Engineer: The target is proteasome assembly chaperone 3 from leotiomyceta: MASAIQGHGSSSTPIEVSFPLPKAPQTNIHMQLRNNGTSLLLFLTTTTPESASSTPLGSFVYSMPNKSSPSNPYSTPLYTHSANLDFTTRLSKVLARKMNKPVYVGNSISFASAGMGGTVEEEMEGFRRIVEVVTGLAEKDKELANQ

The starting nanobody, numbered sequentially, is: EVQLLESGGGLVQAGDSLRLSCAASGRTFSINSMGWFRQAPGKEREFVAAIQFKYELMYYADSVKGRFTISRDNAKNTVYLQMNSLKPEDTAIYYCAASTSSLLSRLRNPDEYDYWGQGTQVTVSS

Backbone model:
């Protein structure tokens, strides 16, 4: 019973990775990803060498595919922080569509403390990289499940 | 063919820091990730850390999170393992390994690595 918790061929064990922001490489994204088969749970935060403990509380958003209108995933904020709610909502909707499953995204990334203070380019490139990393990790999880 | 050369091992006291280096040479353009493993006497080889090159994704064993940091110098084909707050249980031969795979979830498995170094000894005395 307890032995099944940690992944006998399952992706239930969280994947924890870090990577630098593309336009602010002194700032790392720390990502925890859990794929339980029926849904995806993603947590994101940032640190810099100067500000490891100053990241504000983030937003937590649930999104799911909309079979009637695939370009418009359903989205529901579960906890909101105005500074990053839009980013978190957009990210969760994109991931729900691409992964074709419900997605929870908890996000406390602070672009304001990154690089040039959170420019549009910094946010846009960070968004793109997160999507690329999550989709790449999910493809690896699918390969492991087929073994 | 790729050759890997570890350096930076030695004898230190508990609580000290040490930095390991692994230089890759040869046909390194096909390498997509590198990692560190360790093996204590009488134990199986265990995963320590890995870095995937495309996005510099860094992945750590639970036993070293917060204490060890993997990094890469792109210009030198070298990865580093910064080991802080060392403990006697960190005593082991540390092996550098390289893989043509970028599949991060599989990089804990030594079978995913195509090339291995000869190892460098780290000894942490109490």

Analyst: All structures and binding outcomes here are computed, and none has been measured.

Engineer: I'm deciding whether to order Y55G+R106K. Does it bind better or worse than the starting design?

Analyst: Far worse, by prediction. The binder's Tyr55, in CDR2, rests against the target's helical Arg129, Glu132 and Val133 and hydrogen-bonds to Glu132, while Arg106 in CDR3 touches target Leu144. The variant has no reliable pose. Losing the ring is a plausible cause, but the replacements aren't separated.

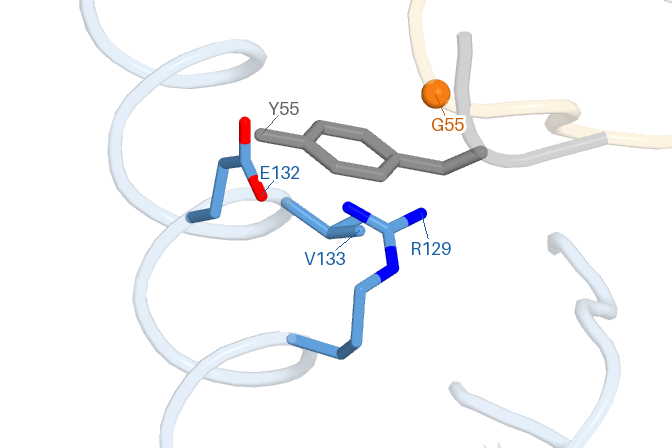
Y55G beside target Arg129, Glu132 and Val133, with the old side chain gray, the new one orange and target residues blue. Dashes in these pictures mark polar contacts in a single prediction; only those that persist from model to model count as bonds in the text.

Engineer: What does L57Q+L104W do to the strength of the complex?

Analyst: It is predicted to weaken it greatly. Binder Leu57 sits against target Phe19 and Val133, and Leu104 against Val17 and Leu137. Glutamine brings polarity to one greasy patch and tryptophan brings bulk to the other. Either might explain why no convincing pose emerges.

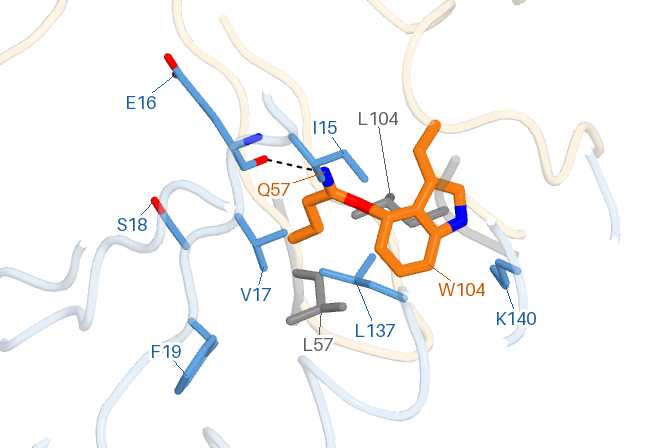
L57Q+L104W near target Val17, Phe19 and Leu137.

Engineer: With L57W+L103K, is binding tightened or loosened?

Analyst: Loosened sharply, by the look of the prediction, which leaves the pose uncertain. Tryptophan may be too big for Leu57's place, and lysine puts a positive charge where binder Leu103 touches target Lys140.

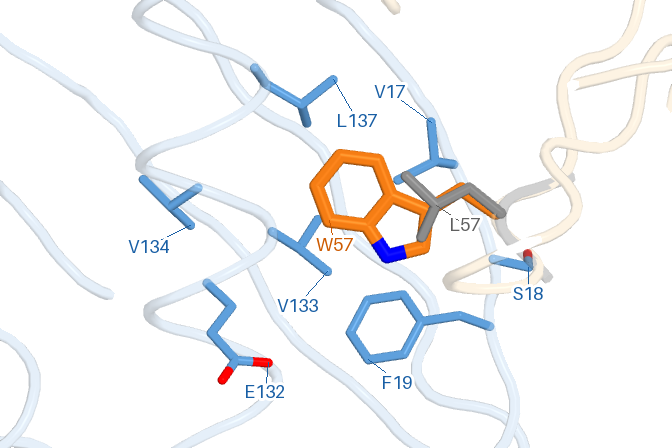
L57W laid onto the earlier design's pose, near target Phe19 and Val133.

Engineer: Does M58W show enhanced affinity?

Analyst: No, predicted affinity is greatly diminished. Binder Met58 forms a backbone-to-backbone hydrogen bond with target Ser18 and lies against Ser18 and Phe19. Tryptophan yields no dependable pose, perhaps because its rigid rings keep the backbones from meeting.

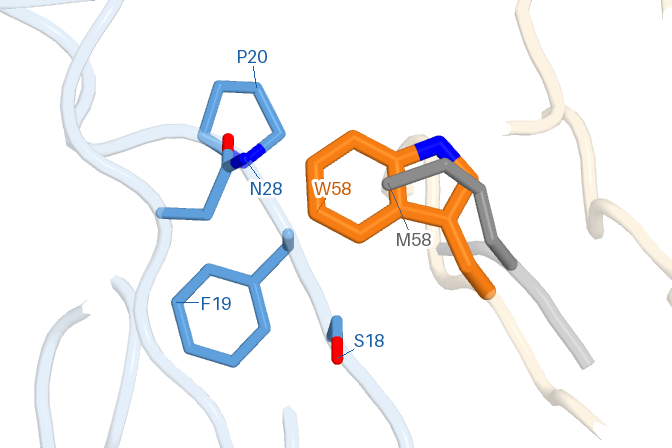
M58W near target Ser18, Phe19 and Pro20.

Engineer: Would L57W+Y59H bind better or worse?

Analyst: Much worse in the model, with no trustworthy pose. Binder Tyr59 leans on target Glu16, and histidine offers a smaller, more polar ring. Tryptophan at 57 has now featured in two large losses, which makes it a suspect, though never on its own.

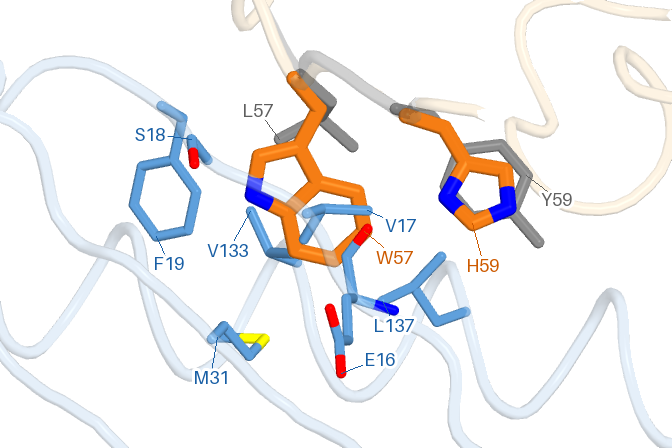
L57W+Y59H laid onto the earlier design's pose, near target Glu16, Phe19 and Val133.

Engineer: What does Y59N+L103W do to the complex?

Analyst: The prediction is a weaker complex, again without a settled pose. Asparagine removes the ring that meets target Glu16, and tryptophan enlarges the side chain beside target Lys140. I can't say which matters more.

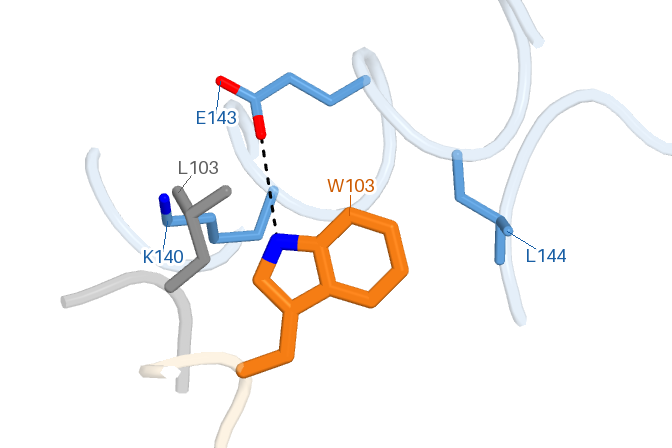
L103W near target Lys140, Glu143 and Leu144.

Engineer: Does L57P tighten or loosen binding?

Analyst: It is expected to loosen it greatly, and no clear pose remains. Proline lacks leucine's reach toward target Phe19 and Val133, and may distort the backbone next to binder Met58. The starting sequence remains the working design.

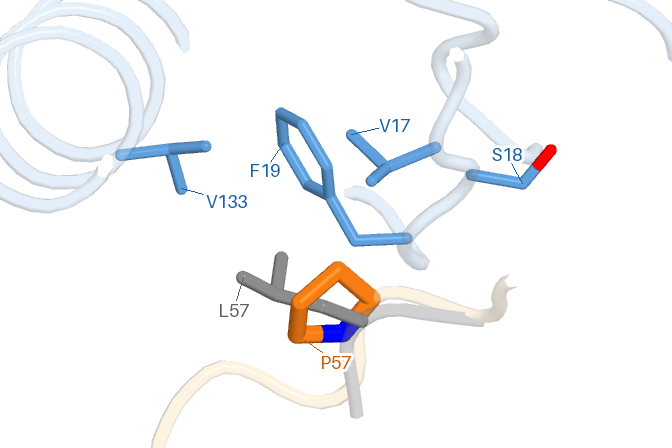
L57P laid onto the earlier design's pose, near target Ser18, Phe19 and Val133.

Engineer: Does S105E+R108P, both in CDR3, enhance affinity?

Analyst: Yes, predicted affinity is enhanced, and this becomes the working design. Binder Ser105 only grazes target Ile15, Asp141 and Leu144. Glutamate settles against Lys140, an opposite charge, though it also sits near the like-charged Asp141. Neither arginine nor proline at 108 contacts the target steadily, but proline might stiffen the loop, so the credit can't be assigned.

Elsewhere, binder Leu104 trades target Val17 for Gly136, Tyr55 loses its hydrogen bond to Glu132, Tyr59 leaves Glu16, and Arg106 comes near the like-charged Lys140.

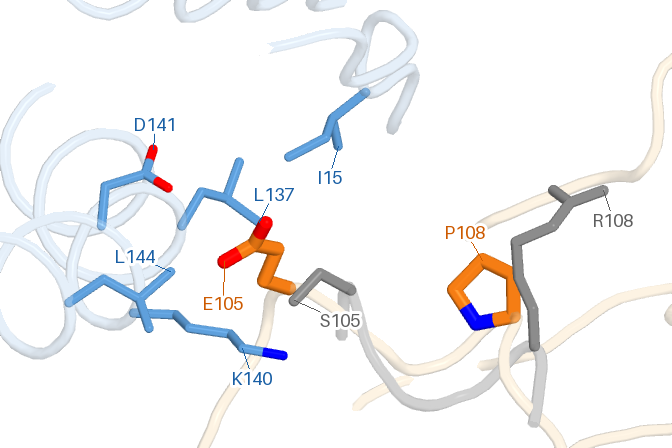
S105E+R108P with target Ile15, Lys140, Asp141 and Leu144.

Engineer: Is Y55G alone better or worse than the working design?

Analyst: Far worse, according to the prediction, with no reliable pose. Tyr55 has already lost its hydrogen bond here, so what probably counts is the ring covering target Arg129, Glu132 and Val133. Glycine may also make CDR2 floppier.

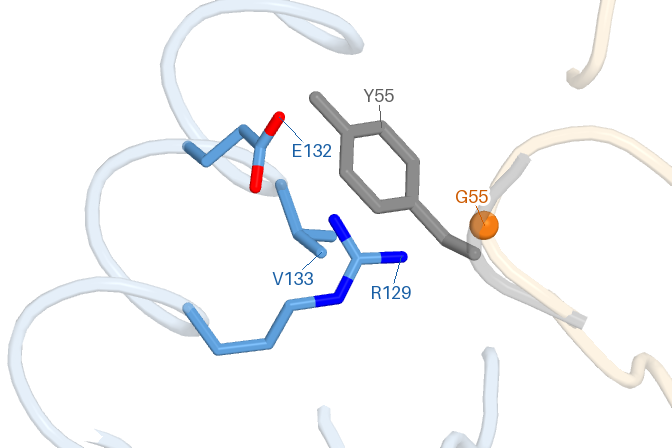
Y55G beside target Arg129, Glu132 and Val133.

Engineer: What does L57D+Y59F do to binding strength?

Analyst: It weakens the modelled complex severely and leaves the pose unresolved. Binder Tyr59 now lies on target Val17, and phenylalanine keeps its ring. The likelier culprit is aspartate, since burying a charge against target Phe19 and Val133 is costly, but this round doesn't isolate it.

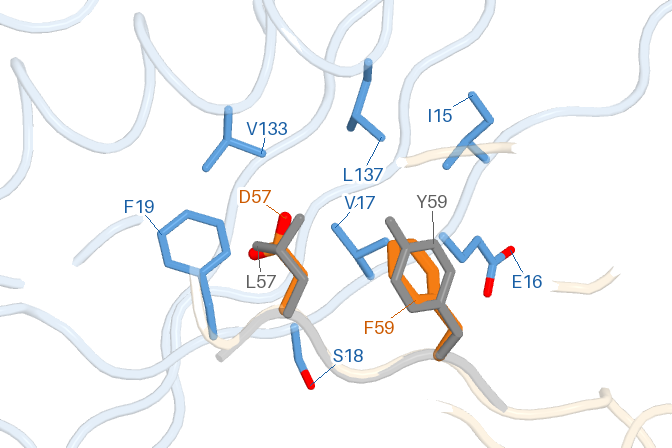
L57D+Y59F laid onto the earlier design's pose, near target Val17, Phe19 and Val133.

Engineer: With E105N, is binding tightened or loosened?

Analyst: Tightened, the prediction suggests, so Asn105 joins the working design. Glutamate touches target Lys140 but sits close to the negative Asp141. Neutral asparagine instead nestles against target Leu137 and hydrogen-bonds to its backbone. That bond and the relief from repulsion probably outweigh binder Leu104 losing touch with Leu137.

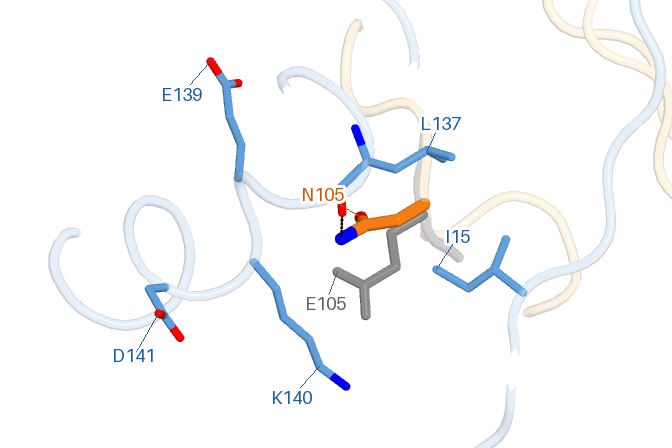
E105N near target Leu137, Lys140 and Asp141.

Engineer: Does Y55F+L103Y show enhanced affinity?

Analyst: No, predicted affinity is comparable, and neither replacement is kept. Phenylalanine covers target Arg129, Glu132 and Val133 just as tyrosine does, suggesting the hydroxyl is dispensable. Binder position 103 stays peripheral, with leucine brushing target Glu143 and tyrosine brushing Lys142.

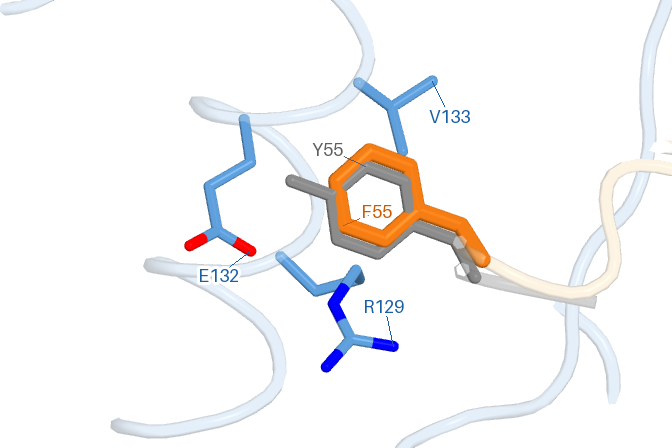
Y55F beside target Arg129, Glu132 and Val133.

Engineer: If I order L57I+R106K, should I expect better or worse binding?

Analyst: Worse; computed binding drops. Isoleucine at 57 keeps target Val133 but swaps Phe19 for Val17, while neither side chain at 106 holds a steady contact. That points tentatively to position 57, where even moving leucine's branch seems to spoil the fit.

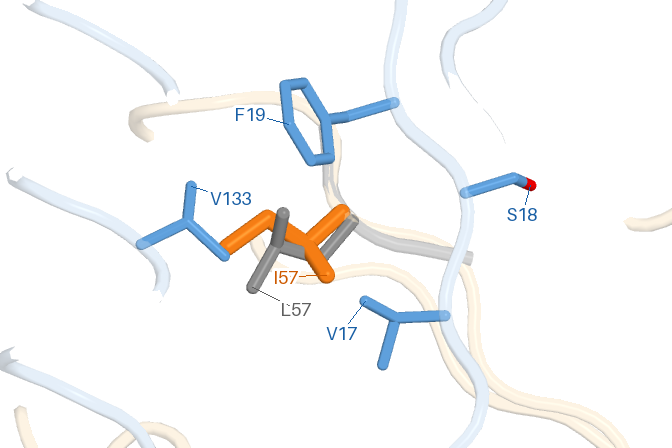
L57I near target Val17, Phe19 and Val133.

Engineer: What does Y55G do now that Asn105 is in place?

Analyst: It still weakens the predicted complex drastically, leaving no credible pose. The reworked CDR3 apparently can't make up for removing the ring from target Arg129, Glu132 and Val133.

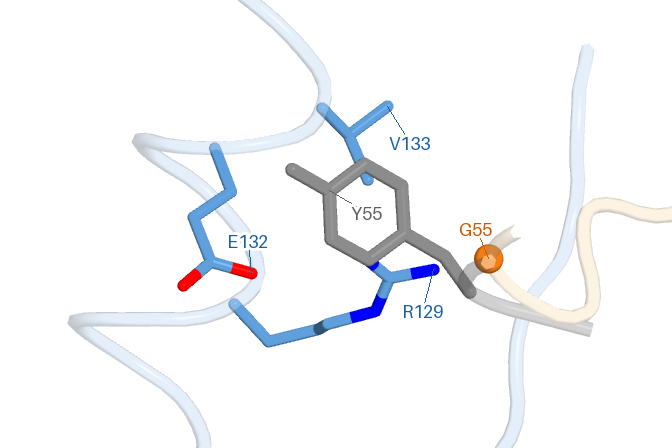
Y55G with target Arg129, Glu132 and Val133.

Engineer: Is binding tightened or loosened by L103R?

Analyst: Tightened, going by the model, and Arg103 enters the working design. Leucine only skims target Glu143, and arginine has no lasting contact, although binder Tyr59 gains one with target Ile15. The local contacts don't explain the gain. A charged side chain may simply suit this seemingly exposed spot.

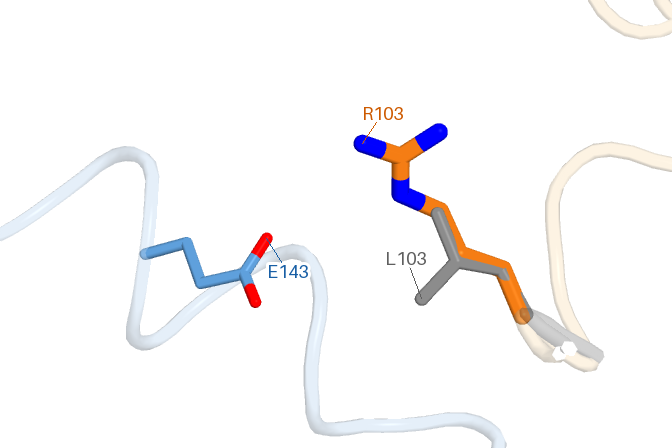
L103R near target Glu143.

Engineer: Does L104M enhance affinity?

Analyst: No, it is predicted to be comparable, so Leu104 stays. Both side chains lie against target Gly136, where the absence of a side chain probably leaves room for either shape.

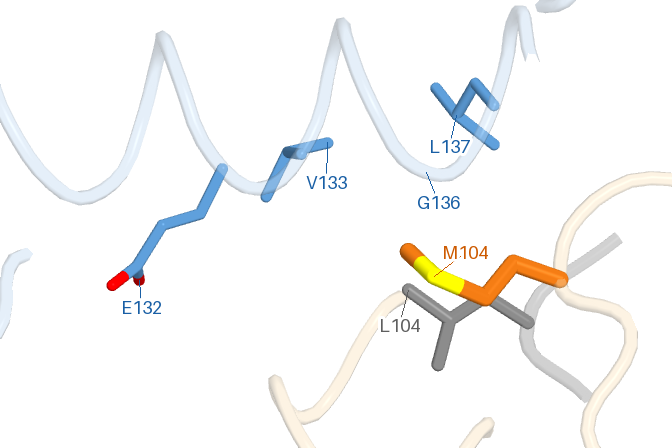
L104M near target Val133, Gly136 and Leu137.

Engineer: Which design comes out best overall?

Analyst: The one carrying L103R+S105N+R108P, which has a confident modelled interface and is predicted to bind far better than the start: EVQLLESGGGLVQAGDSLRLSCAASGRTFSINSMGWFRQAPGKEREFVAAIQFKYELMYYADSVKGRFTISRDNAKNTVYLQMNSLKPEDTAIYYCAASTSSRLNRLPNPDEYDYWGQGTQVTVSS

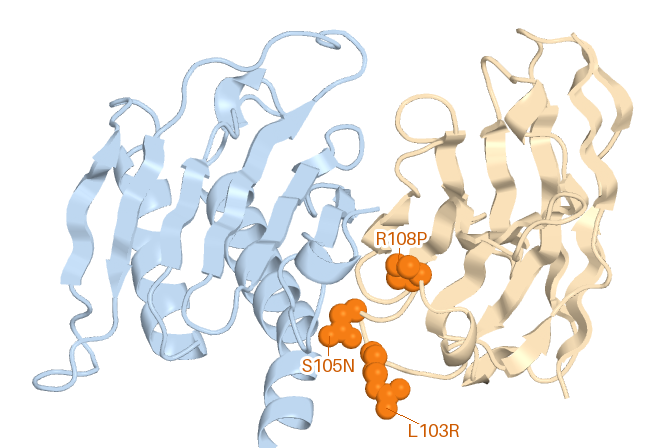
The final complex, with the target pale blue, the binder pale orange and side chains that differ from the start as orange spheres.

Engineer: What does this target want from a binder?

Analyst: The predictions favor a conserved CDR2 bridging the target's strand and helix. That means an aromatic ring at binder position 55 over target Arg129, Glu132 and Val133, leucine at 57 against Phe19 and Val133, and methionine at 58 with its backbone bonded to Ser18. In support, binder Glu56 meets target Pro20, Tyr59 covers Ile15 and Val17, and framework Lys65 forms a salt bridge with Glu16, despite the binder's like-charged Asp62 nearby.

In CDR3 they favor arginine at 103, leucine or methionine at 104 against target Gly136, and neutral asparagine at 105 bonding to the backbone of Leu137. Pro108 is retained, though its own contribution is unknown.

They argue against glycine at 55, tryptophan at 58 and a negative charge at 105 when asparagine can take its place. Every variant that replaces Leu57 is also predicted to bind worse, although only proline is tested alone.